The starting design is a nanobody of 116 residues, and it has no well-defined predicted pose on its target, the B5 domain of the phenylalanine--tRNA ligase beta subunit from Mycoplasmopsis pulmonis.

Target sequence: DKKESFNFVWEDLNKFLNTDVKKMPHFNRVLKSLNILGFEFKDNKVYLPTYRHDIEHVQDILEEFLRFYGYENLVF

Starting nanobody: QLQLVESGGGLVQAGGSLRLSCTASGSTLIMGWFRQGPGKEREFVAVIFTGSGRAYYVDSVKGRFTISRDNAKNTLYLQMNSLKSEDTAVYYCAAKTLRDLGKGYWGKGTRVTVSS

Co-folded model of the target and the binder:
Amino acid sequence: DKKESFNFVWEDLNKFLNTDVKKMPHFNRVLKSLNILGFEFKDNKVYLPTYRHDIEHVQDILEEFLRFYGYENLVF
Amino acid sequence: QLQLVESGGGLVQAGGSLRLSCTASGSTLIMGWFRQGPGKEREFVAVIFTGSGRAYYVDSVKGRFTISRDNAKNTLYLQMNSLKSEDTAVYYCAAKTLRDLGKGYWGKGTRVTVSS
Repeated sequence: DKKESFNFVWEDLNKFLNTDVKKMPHFNRVLKSLNILGFEFKDNKVYLPTYRHDIEHVQDILEEFLRFYGYENLVF
Repeated sequence: QLQLVESGGGLVQAGGSLRLSCTASGSTLIMGWFRQGPGKEREFVAVIFTGSGRAYYVDSVKGRFTISRDNAKNTLYLQMNSLKSEDTAVYYCAAKTLRDLGKGYWGKGTRVTVSS
């Protein structure tokens, strides 16, 4: 099946999280977990697992990222 | 400027229940509850995403606490059942919005005391 995609750079999350997400502890572990689930991040796009039709916006990527990162690390 | 107002805290016997409320003055992307017990650091309790409605909890409250939201009232709830003395804390509502992506917002807190 063809993967759906939309424009995405990790910097889109920086403003929401008030930190540089790529420099957060465990960023690479979370990225690996997302890759295993079928997410690909390349060419300023995110490519979605074919079974995820509920992911449409940057906020949905934020939800996935935070689920693996740990909510206790969310800076408000 | 988003404002968050908590209510519903109080004194309750162990095994009892309380429902906390938090009303937001505007639209939110994510809302959650954190708590700070005596002499402890603030810890995550639960979070809900406004768009998806997905909710996530710290392990120690799973099965006992339920986070929910009334979208029409911009109000966040935390239903706390089977309360234990270790749940004693000041409970803080927190939120983020898209309009001020670099800033989180906190309420002033509501105290919950669970007596044995």

All structures and effects on binding described here are computed, and none is measured. Each mutant is compared with the parent, the best design up to that point. Residues are numbered sequentially along each chain, without an antibody numbering scheme.

The first mutant carries S52R, replacing a serine in the nanobody's second binding loop whose contacts cannot be assigned without a settled pose. Predicted binding increases, and the mutant becomes the parent. The nanobody now takes up a defined position, with its new arginine forming salt bridges to target D54, D60, E63 and E64 and packing against the two aspartates. A long cationic side chain probably anchors the loop in this acidic cluster, with enough attraction to outweigh the like charge of the target's own R52 nearby.

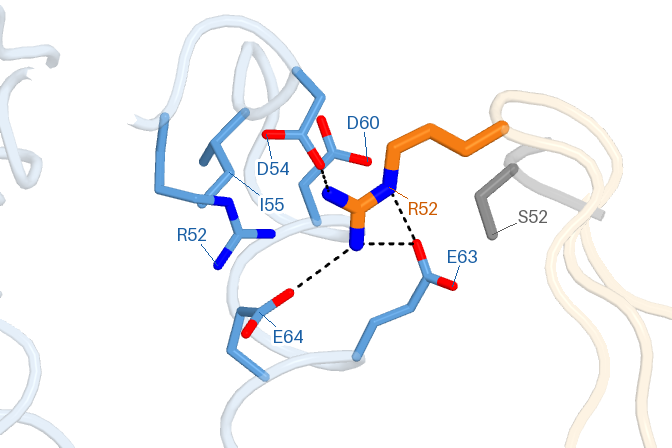
Binder S52R, with the old side chain in gray, the new one in orange, and target R52, D54, D60, E63 and E64 among the residues in blue. The close-ups each come from a single predicted structure, whose polar contacts are dashed; the description keeps to bonds found in a majority of the models.

Y56M replaces a binder tyrosine that lies against target Y71 and hydrogen bonds to it. The mutant is predicted to engage the target less strongly than the parent and is set aside. It cannot be placed reliably on the target. Methionine has neither the flat ring nor the hydroxyl, and the loss of either could weaken the pairing with Y71.

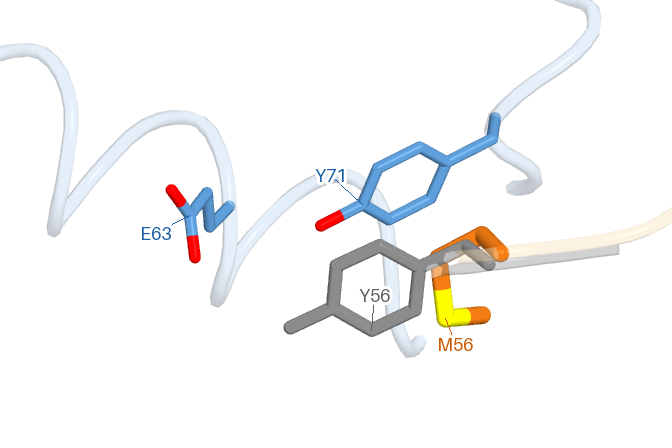
Binder Y56M beside target E63 and Y71.

The next mutant combines I30M with Y56L. In the parent, I30 of the first binding loop rests on a hydrophobic patch made of target F16, L74 and F76, while binder Y56 pairs with target Y71. The modelled hold is much looser, and the parent stays. No dependable pose remains. Leucine cannot make the tyrosine's hydrogen bond, and flexible methionine may fit the patch less snugly than isoleucine, but the two effects cannot be separated.

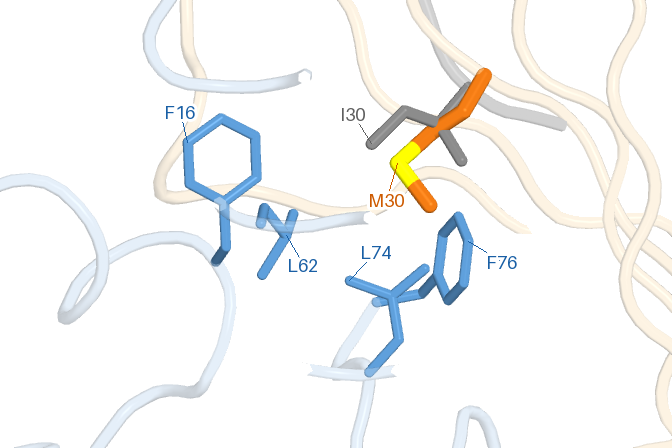
Binder I30M, laid onto the parent's pose, with target F16, L62, L74 and F76.

L101I shifts the branch point of a side chain in the third binding loop that touches target F16. The substitution is computed to be about neutral for affinity and is not carried forward. Isoleucine keeps the contact with F16 and also reaches target K15, which suggests that this site accepts either aliphatic shape.

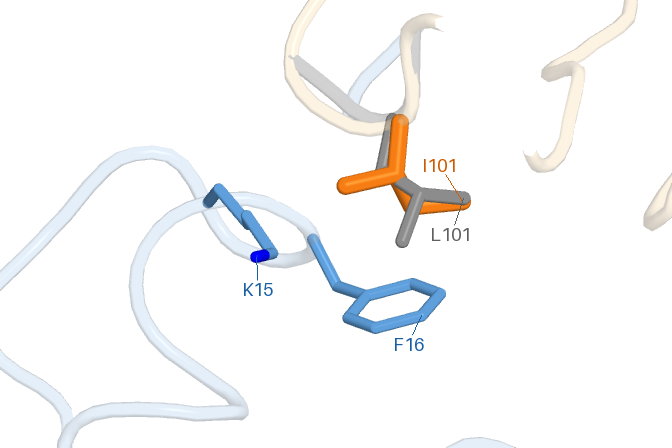
Binder L101I next to target K15 and F16.

I30F and Y56N together replace the isoleucine on target F16, L74 and F76 and the tyrosine on target Y71. Predicted binding decreases, and neither substitution is kept. Asparagine preserves both packing and a hydrogen bond with Y71. Phenylalanine meets L74 and F76 but leaves F16, which binder L98 now touches, and binder R52 stops packing against target D60. The larger ring may displace the nanobody a little, although the smaller side chain at position 56 could also be responsible.

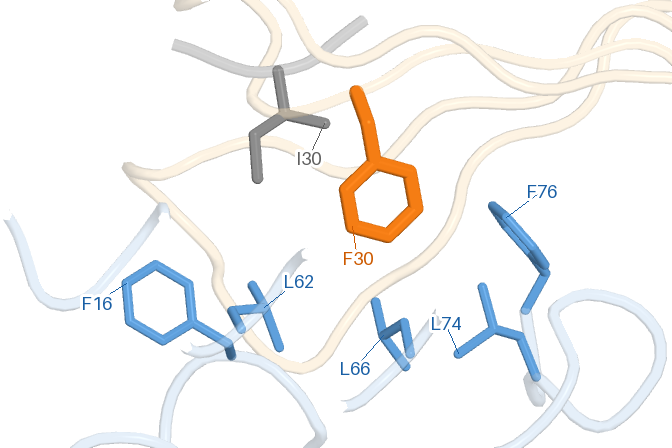
Binder I30F among target F16, L62, L66, L74 and F76.

R52M removes the charge from the binder residue that bridges to target D54, D60, E63 and E64. This mutant is expected to engage the target far less strongly, so the arginine stays. The pose becomes uncertain again. Methionine is long and serine is short, yet neither settles the nanobody, which points to the charged guanidinium group as the feature that matters.

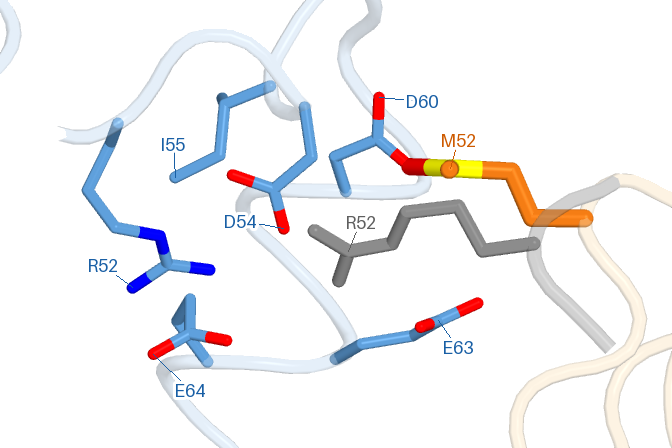
Binder R52M facing target R52, D54, D60, E63 and E64.

K96S shortens a lysine at the base of the third binding loop, where it lies against target F16 and F76 and hydrogen bonds to the backbone of target V75. The predicted hold loosens greatly, and the lysine is retained. The mutant has no clear placement. Lysine offers a hydrocarbon stem to the aromatic rings and an amino group to the backbone, and serine is probably too short to serve either role.

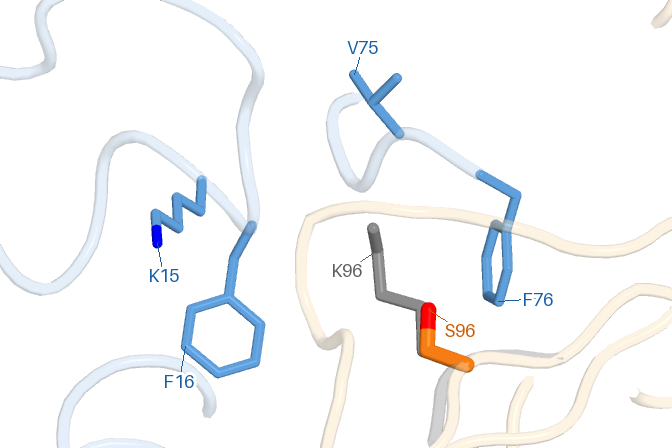
Binder K96S, superimposed on the parent's pose, with target K15, F16, V75 and F76.

G51R adds a side chain next to binder R52, in place of a glycine that makes no consistent contact with the target. The substitution is predicted to enhance affinity and joins S52R in the parent. The new arginine forms salt bridges with target E56 and D60, packs against these and H57, and hydrogen bonds to the backbone of target D54. Elsewhere, binder R54 no longer sits close to the like-charged target R67. The gain plausibly comes from pairing with more of the acidic surface, perhaps helped by reduced repulsion.

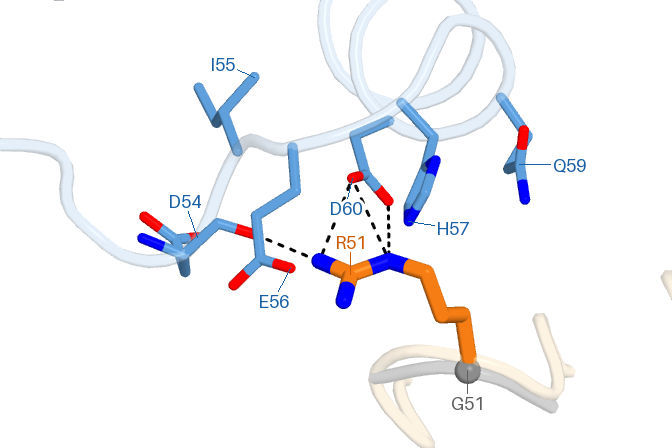
Binder G51R with target D54, E56, H57 and D60.

R51S is next paired with G102A, replacing both the arginine that bridges to target E56 and D60 and a third-loop glycine that only grazes target K15. Computed binding falls, and the parent is unchanged. Serine merely brushes D60, while alanine packs against K15. The lost salt bridges and backbone hydrogen bond are the likelier cause, though this double mutant alone cannot establish that.

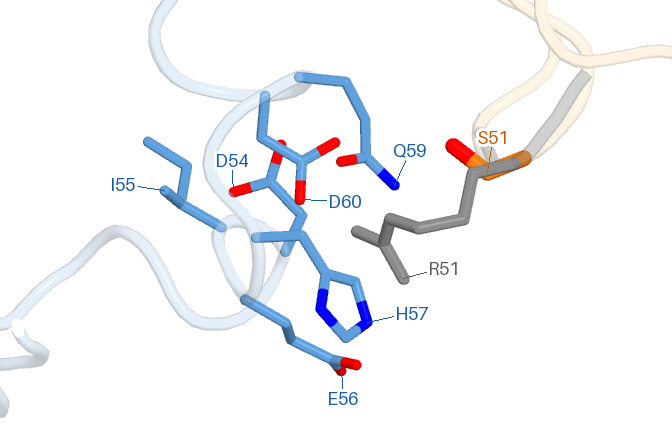
Binder R51S near target D54, E56, H57 and D60.

R99S replaces a third-loop arginine with no persistent partner on the target. The mutant is predicted to engage about as strongly as the parent and is not adopted. Serine finds no partner either. Positive charge therefore seems useful where it meets particular acidic groups, and adds little simply by being on the nanobody.

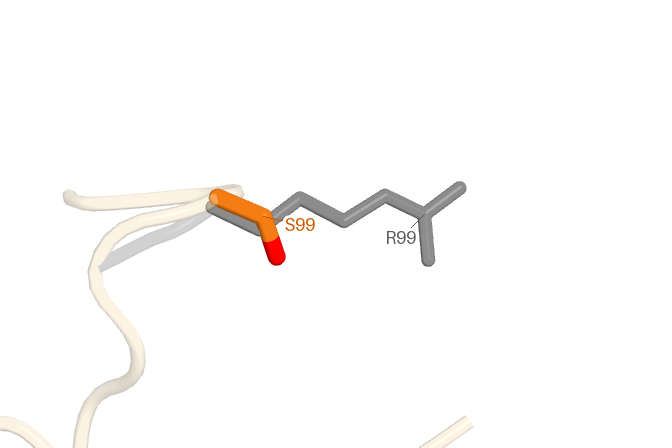
Binder R99S, with no target residue near enough to be drawn.

Another mutant joins T50V to G102A. Binder T50, in the second loop, has no regular contact with the target, and binder G102 just reaches target K15. The modelled hold is tighter, and both substitutions pass into the parent. Alanine again packs against K15, while valine makes no lasting contact. The added methyl group may help, or valine may shape the loop that carries the arginines. Neither is tested alone, and G102A also appeared in a mutant that fared worse, so the credit belongs to the pair.

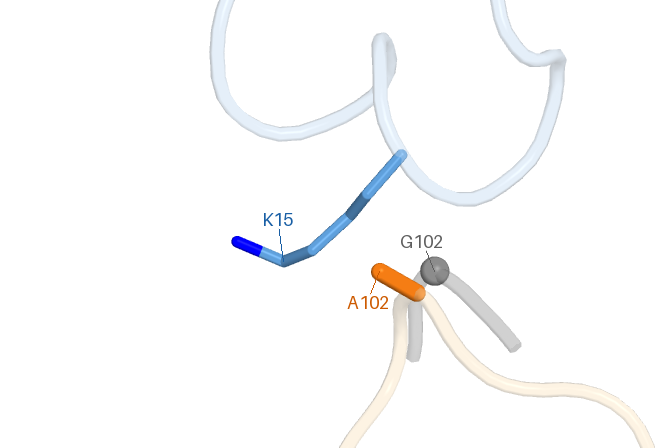
Binder G102A beside target K15.

R51Y puts an aromatic ring in place of the arginine, which in this parent bridges to target E56 and D60, lies against E56 and H57, and bonds to the backbone of D54. The substitution is predicted to reduce affinity sharply and is dropped. Tyrosine engages only target H57, through packing and a hydrogen bond. Its neighbours rearrange: binder R52 moves away from target R52 and trades its salt bridge with D54 for one with E56, and binder R52 and R54 both bond to the D54 backbone. Binder I30 also loses target F76. A bulky neutral ring apparently both forfeits the charge pairing and disturbs the wider fit.

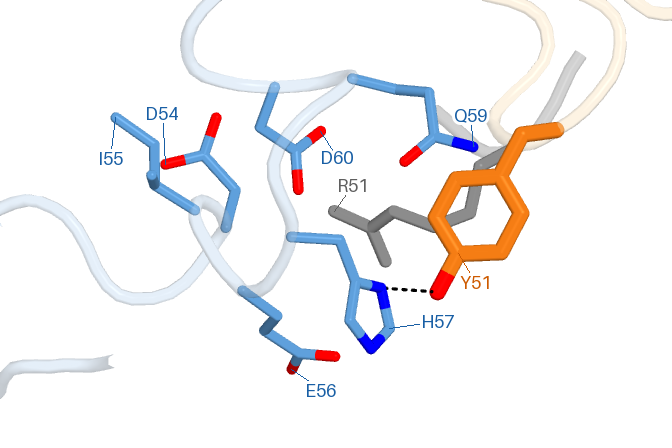
Binder R51Y with target D54, E56, H57 and D60.

R51G removes the same side chain from target D54, E56, H57 and D60, restoring the original glycine. Predicted binding drops steeply, and the parent stands. Glycine holds no steady contact, so the arginine appears to remain important even with V50 and A102 in the binder.

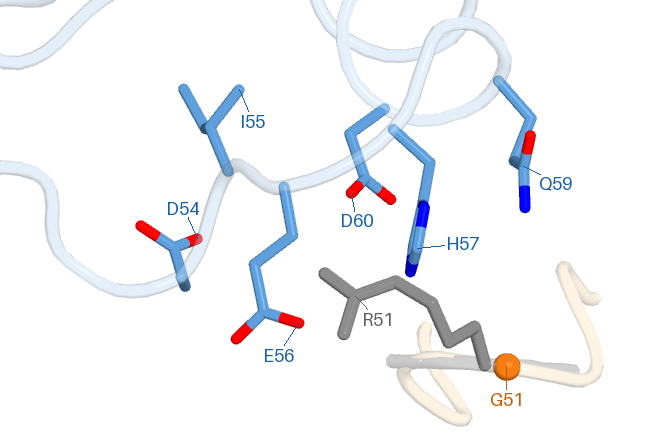
Binder R51G opposite target D54, E56, H57 and D60.

R51S, now on its own, sets a small polar group where the arginine reaches target E56 and D60. The mutant is expected to engage less strongly than the parent and is not kept, though the loss is smaller than with tyrosine or glycine. Serine hydrogen bonds to target D60, which may recover part of the arginine's contribution without crowding the site.

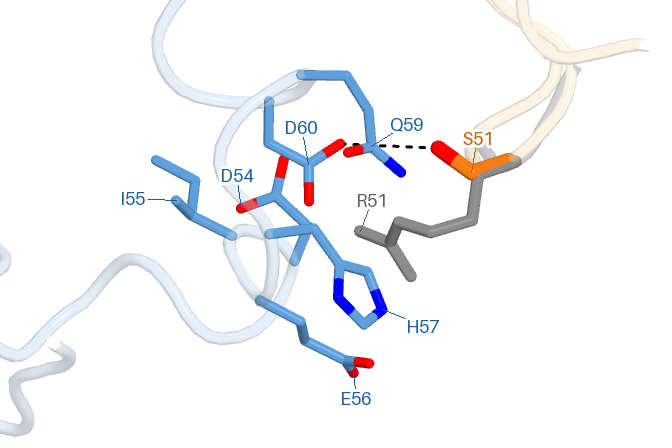
Binder R51S alongside target D54, E56, H57 and D60.

R54I replaces a second-loop arginine in mixed surroundings, salt-bridged to target D54 but close to the positive target R52. The computed hold is looser, and the arginine remains. Isoleucine makes only a glancing contact with target E63, while binder Y56 gains a hydrogen bond to target Y71. The salt bridge seems to be worth more than that bond and the relief from repulsion combined.

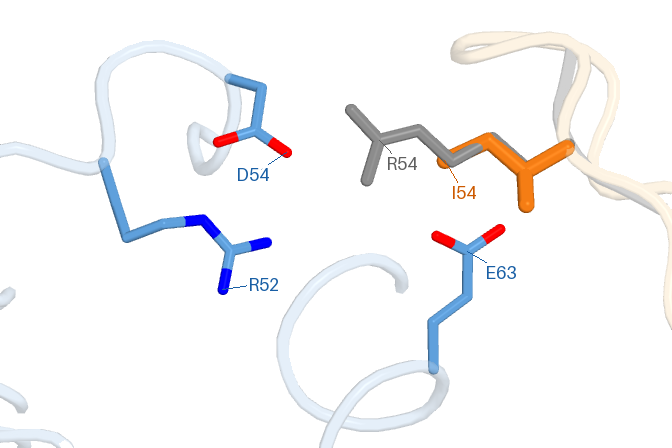
Binder R54I near target R52, D54 and E63.

F49L and L101I are made together. Binder F49 nestles among target L62, E63, Y71 and L74, and binder L101 lies on target K15 and F16. The pair is predicted to reduce affinity greatly and is not taken up. The nanobody loses its defined pose. Since L101I alone was about neutral in an earlier parent, suspicion falls on F49L, whose smaller side chain may underfill the site, but that substitution is not tested separately.

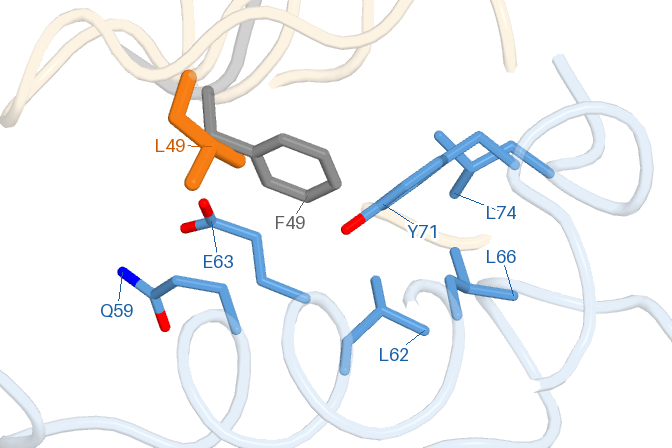
Binder F49L, laid onto the parent's pose, with target L62, E63, Y71 and L74.

The best design overall carries T50V, G51R, S52R and G102A. It is predicted to bind far better than the starting nanobody, with moderate confidence in the modelled interface.

Final nanobody: QLQLVESGGGLVQAGGSLRLSCTASGSTLIMGWFRQGPGKEREFVAVIFVRRGRAYYVDSVKGRFTISRDNAKNTLYLQMNSLKSEDTAVYYCAAKTLRDLAKGYWGKGTRVTVSS

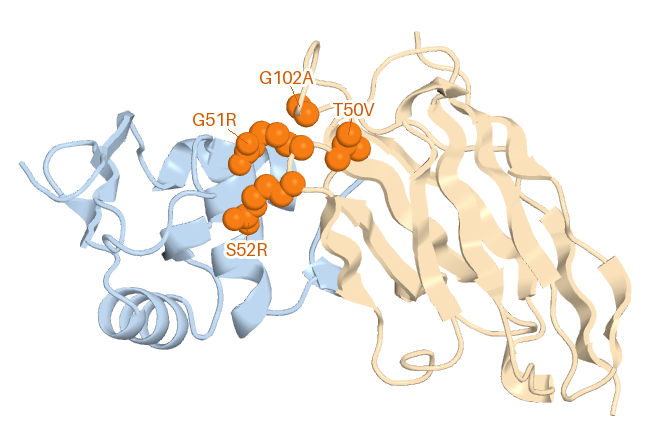
The whole final complex, with the target in pale blue, the binder in pale orange and the side chains that differ from the start as orange spheres.

The predictions favor a binder that serves two kinds of surface on this target. The acidic one, formed by target D54, E56, D60, E63 and E64, calls for arginines at binder positions 51, 52 and 54, and every neutral replacement tried there lowers predicted binding. The largely hydrophobic one, around target F16, L62, Y71, L74 and F76, is met by binder I30, F49, Y56 and K96, with support from L29, F34, F44, V47, A94 and W106. Here the predictions favor side chains that combine packing with a hydrogen bond, namely tyrosine at 56 and lysine at 96. They also favor keeping branched isoleucine at 30 and aromatic phenylalanine at 49, although that evidence comes only from double mutants.

Valine at binder position 50 and alanine at 102 are favored as a pair, while position 101 accepts leucine or isoleucine and position 99 can do without its charge. The changes to avoid are neutralizing the three second-loop arginines, shortening the lysine at 96, and trading the aromatic ring at 56, and probably the one at 49, for an aliphatic side chain.